The target is an FAD-dependent oxidoreductase from Parasphingorhabdus sp., possibly just one domain of the enzyme.

Target sequence: MNAPVIMDDKQDNASRQARERLVVIGNGMAGCRAVEEILSRDASRYAITIFGAEPRVNYDRIMLSPVLAGDKSFEEIIINDQGWYDDNGIELVSGDAIIAIKREAMEVVSASGRVTPYDRLLIATGSDPF

The binder is a 63-residue miniprotein, and its starting sequence is: QDEYFVFTIPLTGKDADDDNEPKTYYATNGFREDEDGEDELYTIVTDEDGNEVDYDITYNFSR

The two are predicted to dock like this:
């Protein structure tokens, strides 16, 4: 083998490691809309990790009541499905809320005890789920 | 120099070293051009009086 063969995937690991790390606190409508704006400006600018308190992808919160009533399935109210995260190289950490921001260390701490360093922080928490 | 996609989110928390009741802070997020003309994502956290917070914050998730 004269040269390494790079396996195709949606995002090269080396490219991800070279980018500034963006941590997004909030996987709701505000957080995901902000990420969509970031991607539309420069899709390769940040290595993005999104933390969400709920164990779910982003959905239309207004439509949750019909789902709870049994009139709609949850799939019908999804805004950003898992493919959206995968296609854009976004790491989604769902079901593990951020509970602390450590500004001097430039880290966030999740409820499970995960410590995640960041270069940039976007704070887009919404209301707690019902 | 323009700011883009500016929005503000209230959050409830307290200083990691503060035993007082949780307070409301405001996180303002947006883009702006840096000195080199490149877009820069910024986030600032302010207290209720508009003073920028430069200490650690622990969110209140008791709900």
């Amino acid at each position: 083998m004269n040269a390494p063969v790079i396996m195709d995937d949606k995002q090269d690991n080396a490219s991800r490691q070279a980018r500034e790390r963006l941590v997004v606190i909030g996987n709701g409508m505000a957080g995901c809309r902000a990420v969509e704006e970031i991607l539309s400006r420069d899709a390769s600018r940040y290595a993005i990790t999104i933390f969400g308190a709920e164990p779910r992808v982003n959905y239309d919160r207004i439509m949750l009541s019909p789902v709870l009533a049994g009139d709609k399935s949850f799939e019908e109210i999804i805004i950003n499905d898992q493919g959206w995260y995968d296609d854009n190289g976004i790491e989604l950490v769902s079901g593990d809320a951020i509970i602390a921001i450590k500004r001097e260390a430039m880290e966030v701490v999740s409820a499970s005890g995960r410590v995640t360093p960041y270069d940039r922080l976007l704070i887009a928490t919404g209301s707690d789920p019902f | 120099q323009d700011e883009y996609f500016v929005f503000t989110i209230p959050l409830t928390g307290k200083d990691a070293d503060d035993d007082n009741e949780p307070k409301t802070y405001y996180a303002t997020n947006g883009f702006r051009e840096d000195e080199d003309g490149e877009d820069e994502l910024y986030t600032i956290v302010t207290d209720e009086d508009g003073n920028e917070v430069d200490y650690d914050i622990t969110y209140n998730f008791s709900r």

The target's site includes a helix bearing Ala34, Glu37, Ile38 and Arg41, a largely hydrophobic stretch from Leu121 to Thr125, and a neighbouring segment from Ile98 to Arg103. The binder meets it with three strands and a C-terminal loop.

Each mutant is built on and compared with the template, meaning the best design so far. All structures and binding effects here are computed estimates that only experiments could confirm.

## Mutant 1: position 61

What does swapping the binder's Phe61 to Ala do to binding?

Result: Nothing notable; predicted binding holds steady, and the swap is not kept. In the C-terminal loop, Phe61 rests against the target's Ile98, whereas Ala only grazes Ile99. Losing a whole ring at so little cost suggests that this hydrophobic contact contributes little.

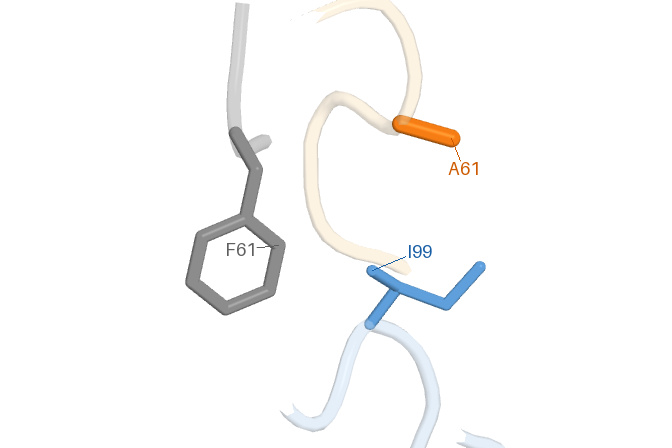
Phe61 to Ala near the target's Ile99, with the old binder overlaid on the new pose; the old side chain is gray, the new one orange and target residues blue. These views use one predicted model apiece and draw its polar contacts as dashes; the discussion ignores those that don't recur across predictions.

## Mutant 2: position 40

Is binding to the target enhanced by the Glu40 to Arg mutant?

Result: No, it is predicted to be essentially unaltered, so Glu40 stays. This third-strand residue lies against the target's Arg120. Arg forms a salt bridge with the target's Glu20 but brings positive charge close to Arg45 and Arg120, and the attraction and repulsion may cancel.

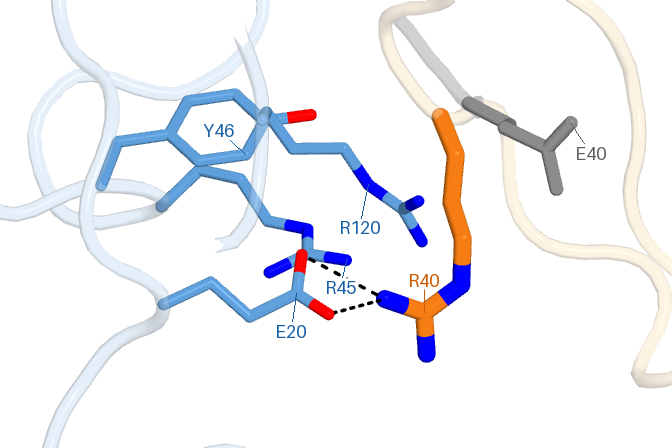
Glu40 to Arg among the target's Glu20, Arg45, Tyr46 and Arg120.

## Mutant 3: positions 31, 39, 45 and 61

Does the mutant combining Phe31 to Glu, Asp39 to Pro, Val45 to Pro and Phe61 to Val bind less well than the template?

Result: Yes, far less well by prediction, and it is dropped. In the template, Phe31 touches the target's Ile38 and Arg41, Asp39 pairs with Arg41, Val45 brushes Ile123 and Phe61 meets Ile98. The mutant cannot be placed reliably on the target. Proline lacks the backbone NH needed for strand pairing, so two prolines in the third strand are plausible culprits, though no swap is isolated.

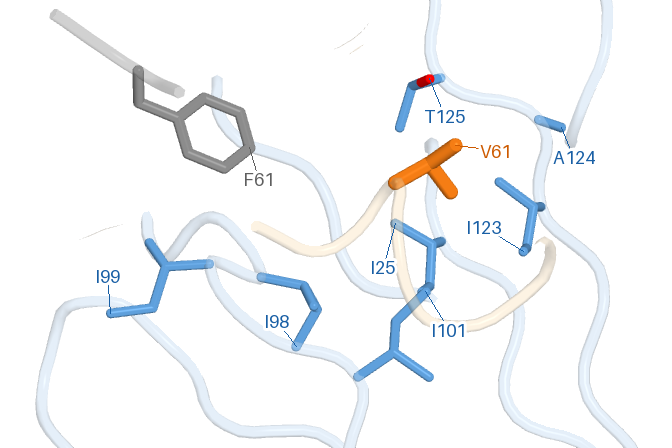
Phe61 to Val, overlaid on the earlier design's pose, with target residues including Ile98, Ile99 and Ile101.

## Mutant 4: positions 9 and 60

Does swapping Ile9 to Ser and Asn60 to Pro impair binding?

Result: No, it improves predicted binding, and this mutant becomes the template. In the first strand, Ile9 touches the target's Ala124 and Thr125, while Ser keeps only Ala124. The binder's Pro10 gains a backbone hydrogen bond to Thr125, although its Leu11 loses Ile123. Loop position 60 has no lasting target contact before or after. A smaller residue 9 may let the backbone settle closer, or Pro60 may stiffen the loop; the credit cannot be divided.

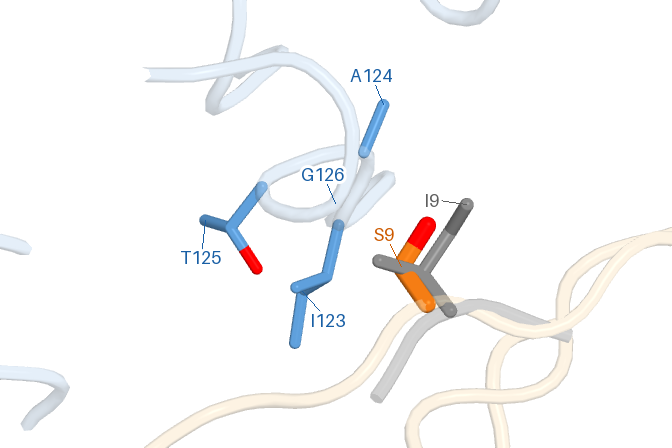
Ile9 to Ser beside the target's Ile123, Ala124, Thr125 and Gly126.

## Mutant 5: position 56

What does Asp56 to Asn do to binding?

Result: It weakens predicted binding, so Asp56 stays. This loop aspartate lies against the target's Lys102 and hydrogen-bonds to the backbone of Arg103 and Glu104. Asn loses all this and merely grazes Arg103. The two are similar in size, so the negative charge probably matters: a carboxylate is a strong acceptor for backbone NH groups.

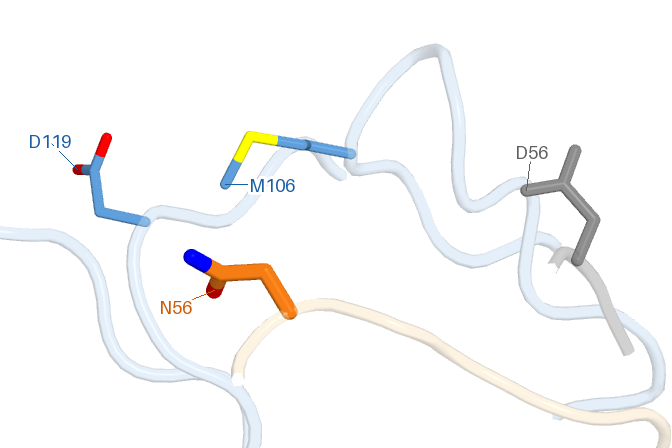
Asp56 to Asn, with the old binder overlaid on the new pose and the target's Met106 and Asp119 drawn.

## Mutant 6: positions 4 and 56

Is binding enhanced by the mutant with Tyr4 to Trp and Asp56 to Arg?

Result: No, it is greatly diminished in the prediction, and neither swap is kept. No trustworthy bound arrangement emerges. In the template, first-strand Tyr4 touches and hydrogen-bonds to the target's Arg41, and Trp lacks its hydroxyl. Arg56 would replace the carboxylate with a long positive side chain beside the target's Lys102 and Arg103. The Asn result casts suspicion on position 56, but Trp4 may contribute too.

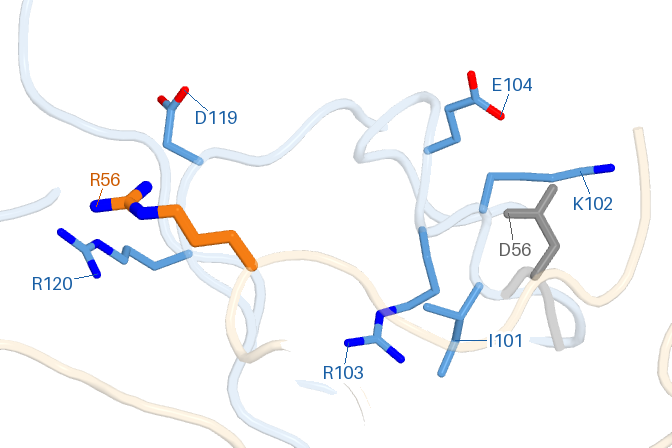
Asp56 to Arg, overlaid on the earlier design's pose, near the target's Lys102, Arg103 and Glu104.

## Mutant 7: position 16

Does the Ala16 to Asp mutant bind less well than the template?

Result: Yes, it is predicted to bind less well and is set aside. Neither residue makes a lasting contact with the target from this loop position, so contacts do not explain the loss. Adding negative charge to an already acidic binder loop might disturb its shape.

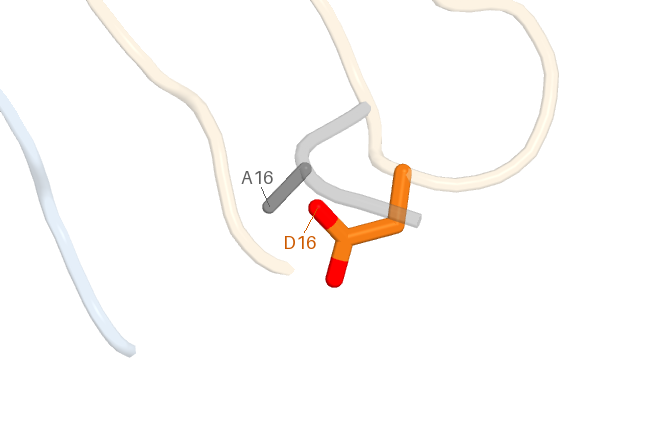
Ala16 to Asp, with no target residue close enough to be drawn.

## Mutant 8: position 57

Does Ile57 to Tyr impair binding?

Result: Yes, predicted binding is impaired, and Ile57 stays. Both residues form a backbone-to-backbone hydrogen bond with the target's Ile101, and Tyr also leans against that residue. The contacts therefore offer no clear cause, though the bulkier ring may suit the binder's own loop less well.

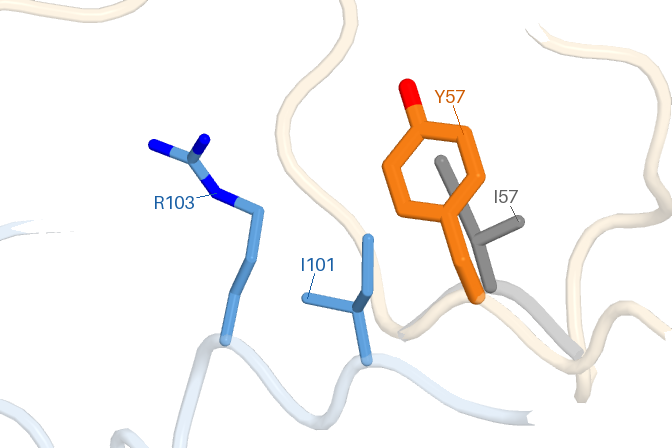
Ile57 to Tyr beside the target's Ile101 and Arg103.

## Mutant 9: position 63

What does Arg63 to Gln do to binding?

Result: Nothing notable is predicted, and the template is unchanged. Arg63, the binder's last residue, has no persistent target contact here. Gln touches the target's Ala97 and hydrogen-bonds to the backbone of Ile98, but a chain end may be too mobile for such contacts to pay off.

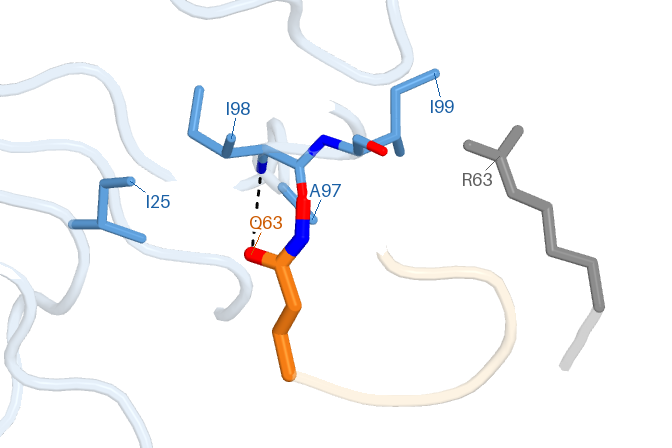
Arg63 to Gln near the target's Ala97, Ile98 and Ile99, with the old binder overlaid on the new pose.

## Mutant 10: position 56

Is binding enhanced by the Asp56 to Pro mutant?

Result: No, predicted binding is sharply diminished, and the swap is rejected. The model finds no dependable placement on the target. Proline's side chain cannot reproduce the aspartate's hydrogen bonds to the target's Arg103 and Glu104, and its ring constrains the loop. Together with the Asn result, this points to Asp56 as an anchor.

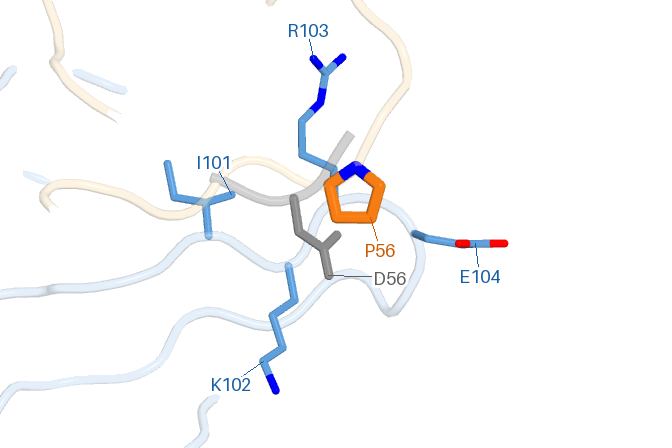
Asp56 to Pro beside the target's Ile101, Lys102, Arg103 and Glu104.

## Mutant 11: positions 11, 27, 41 and 54

Does the mutant with Leu11 to Glu, Ala27 to Ser, Leu41 to Phe and Asp54 to Val bind less well than the template?

Result: Yes, less well by prediction, so all four are dropped. Where Leu11 only skims the target, Glu touches Ile123 and hydrogen-bonds to Thr125. Ser27 keeps alanine's contact with Ile123 and adds a hydrogen bond to its backbone. Phe41 extends leucine's contacts with Leu22 and Leu122 to Ile38 and Tyr46, while position 54 grazes Arg103 either way.

However, the binder's first strand loses its links from Tyr4 to Arg41 (the hydrogen bond), Ser9 to Ala124 and Pro10 to Thr125. The local gains may come at the expense of that strand's fit.

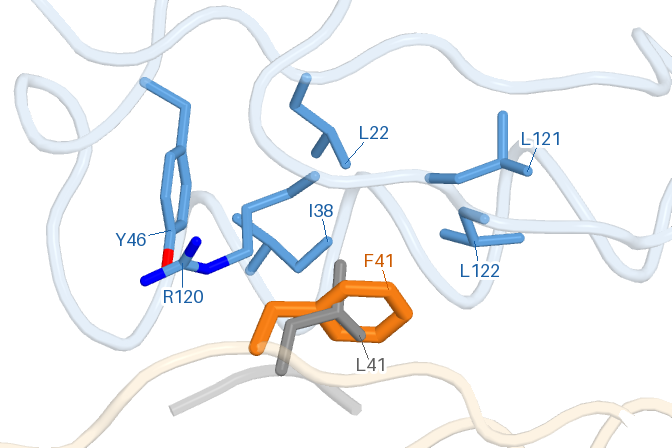
Leu41 to Phe among target residues including Leu22, Ile38, Tyr46 and Leu122.

## Mutant 12: positions 9 and 58

Does swapping Ser9 to Ile and Thr58 to Val impair binding?

Result: Yes, computed binding is impaired, and the template stands. Ile9 widens serine's contact with the target's Ala124 to include Ile123 and Thr125, but the hydrogen bonds from Pro10 to Thr125 and Tyr4 to Arg41 disappear. Loop position 58 only brushes Ile99 and Ala100 in both forms. This fits the idea that bulk at position 9 holds the backbone away, although Val58 cannot be excluded.

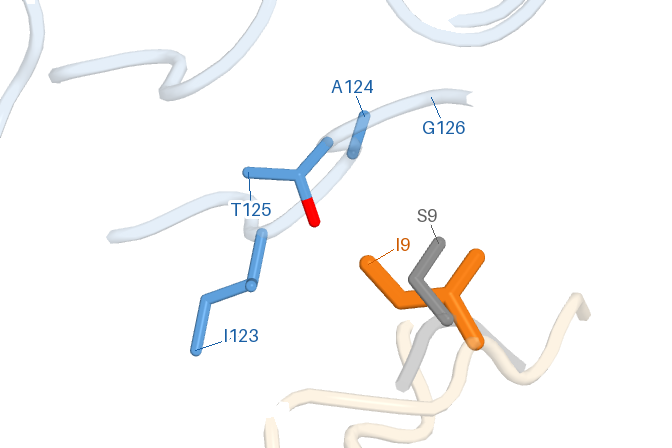
Ser9 to Ile beside the target's Ile123, Ala124, Thr125 and Gly126.

## Mutant 13: positions 7, 9, 41 and 58

What does combining Phe7 to Leu, Ser9 to Gly, Leu41 to Phe and Thr58 to Val do to binding?

Result: It weakens predicted binding, and none of the swaps is kept. Leu7 loses the ring's contacts with the target's Ala34 and Ala124, Gly9 loses Ala124, and Val58 no longer holds any contact. Phe41 again reaches Ile38. The binder's Thr8 picks up Ile123 and Ala124 while its Tyr4 leaves Arg41, suggesting that the first strand shifts once positions 7 and 9 shrink. No single swap can be blamed.

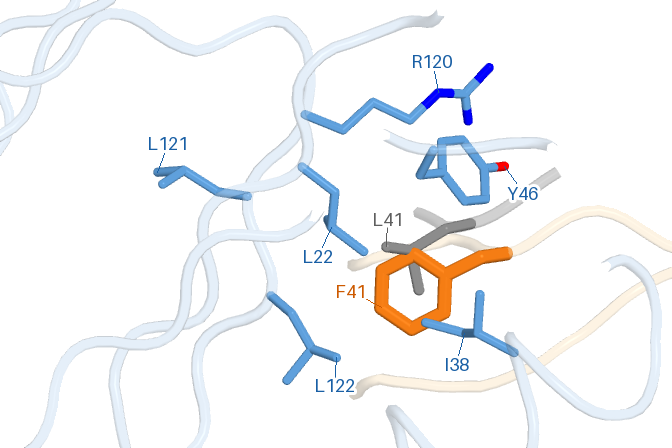
Leu41 to Phe with target residues including Leu22, Ile38, Arg120 and Leu122.

## Mutant 14: positions 39 and 53

Is binding enhanced by the mutant with Asp39 to Ser and Val53 to Pro?

Result: No, it is predicted to be diminished, and both swaps are discarded. Third-strand Asp39 forms a salt bridge with the target's Arg41, which Ser reduces to a hydrogen bond. Pro53 preserves valine's backbone hydrogen bond to Arg103. The lost charge pair is a reasonable explanation, but proline could also strain the loop.

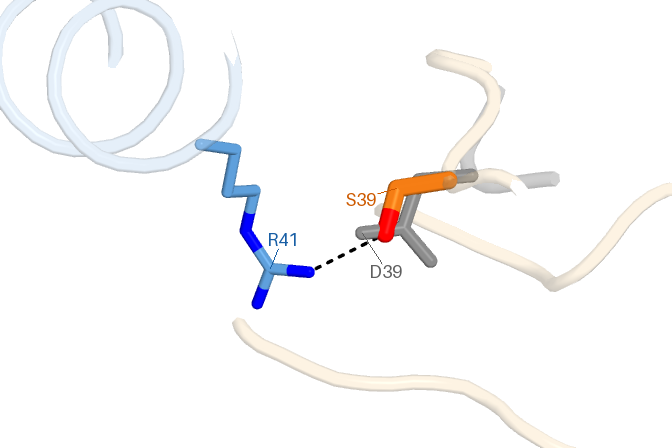
Asp39 to Ser facing the target's Arg41.

## Mutant 15: position 59

Does the Tyr59 to Leu mutant bind less well than the template?

Result: No, it is predicted to bind better and becomes the template. Leu keeps this loop position's contact and backbone hydrogen bond with the target's Ile99, and it also reaches Ile98. Elsewhere, the binder's Leu11 settles against Ile123 and Thr125. A side chain smaller than tyrosine may let the loop fit more snugly along these isoleucines.

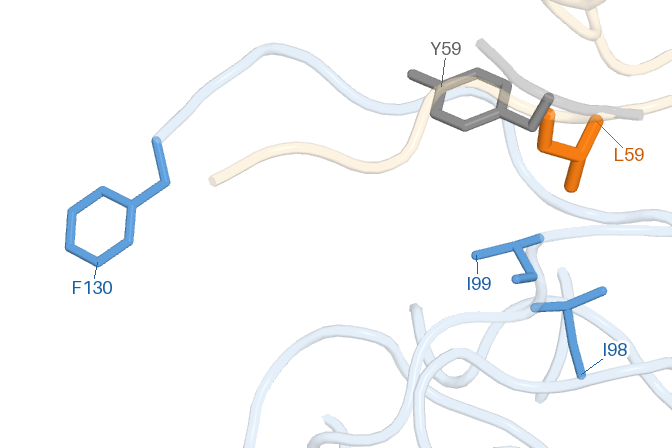
Tyr59 to Leu near the target's Ile98, Ile99 and Phe130.

## Mutant 16: position 31

Does Phe31 to Asp impair binding?

Result: No, it improves predicted binding, and Asp31 is carried forward. In the second strand, Phe31 lies against the target's Glu37 and Ile38, whereas Asp forms a salt bridge with Arg41. The binder's Phe5 leaves Arg33 and takes up Ile38, and both Phe5 and Phe7 now reach the target's Phe130. The gain may reflect the charge pair, the room freed for these rings, or both. Mutant 3 also had an acid here, but its other swaps could have masked any benefit.

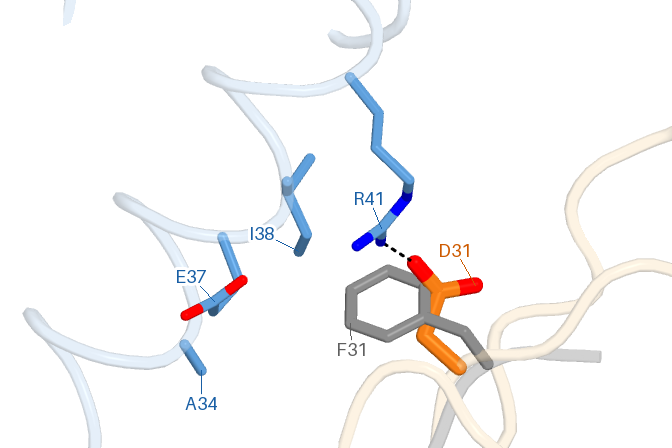
Phe31 to Asp beside the target's Ala34, Glu37, Ile38 and Arg41.

## Mutant 17: positions 5, 7, 58 and 59

What does combining Phe5 to Trp, Phe7 to Tyr, Thr58 to Tyr and Leu59 to Gln do to binding?

Result: It strengthens predicted binding, and all four swaps are kept. Trp5 covers the same target residues as Phe5 (Ala34, Glu37, Ile38 and Phe130) with a larger ring. Tyr7 retains Ala30, Ala124 and Phe130, trading Ala34 for Pro129. Tyr58 rests on Ala100, which threonine only brushed. Gln59 gives up leucine's hydrophobic contacts but keeps the backbone bond to Ile99.

Ser9's hydrogen bonding moves from the backbone of Ile123 to that of Thr125 and Gly126, and Pro10 meets Asp128, while Asp39 loses its salt bridge with Arg41. A closer fit to the target's C-terminal loop may explain the gain, but no swap is tested alone.

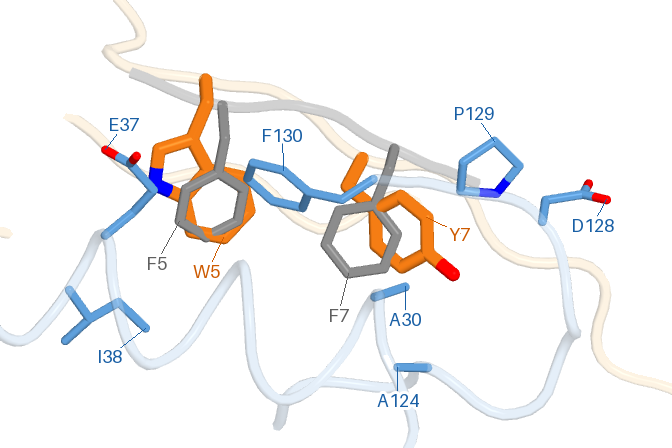
Phe7 to Tyr and Phe5 to Trp among target residues including Ala30, Glu37, Ile38, Pro129 and Phe130.

## What this target wants

Mutant 17 is the best design overall, with a confidently modelled interface and far better predicted binding than the start. It carries Trp5, Tyr7, Ser9, Asp31, Tyr58, Gln59 and Pro60.

Final sequence: QDEYWVYTSPLTGKDADDDNEPKTYYATNGDREDEDGEDELYTIVTDEDGNEVDYDIYQPFSR

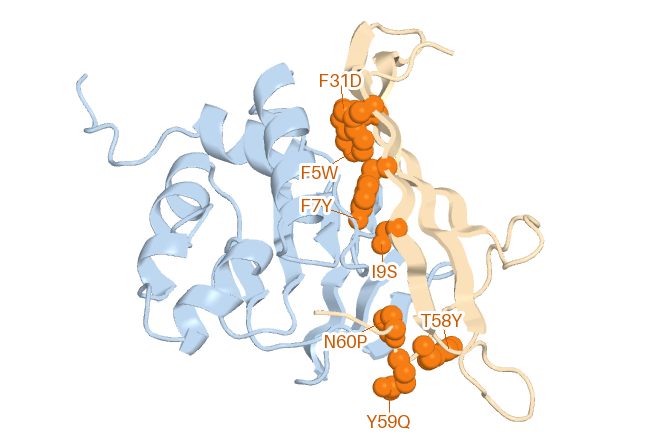
The whole final complex, with the target pale blue, the binder pale orange and side chains that differ from the start shown as orange spheres.

In the binder's first strand, the predictions favor aromatic rings at positions 5 and 7, lying between the target's helix and Phe130. They also favor a small polar residue at 9, with Ser9 and Pro10 hydrogen-bonding to the target around Thr125. These preferences rest on combined swaps. Ala27, Asn29, Leu41 and Thr43 stay against the target's Leu121 to Ile123 throughout the accepted designs, though none is tested alone.

The clearest preference is for Asp56, which holds the backbone of the target's Arg103 and Glu104. Next to it, positions 57 and 59 pair with the backbone of Ile101 and Ile99, and at both an aliphatic side chain does better than tyrosine. Asp is favored over Phe at 31, although its salt bridge with Arg41 is not evident in the final model. Positions 40, 61 and 63 tolerate the single swaps tried.

The predictions argue against replacing Asp56 or making position 16 acidic and, less certainly, against prolines in the third strand, Phe at 41 or bulk at 9. Extra contacts alone are a poor guide, since several mutants gain them and still lose predicted binding.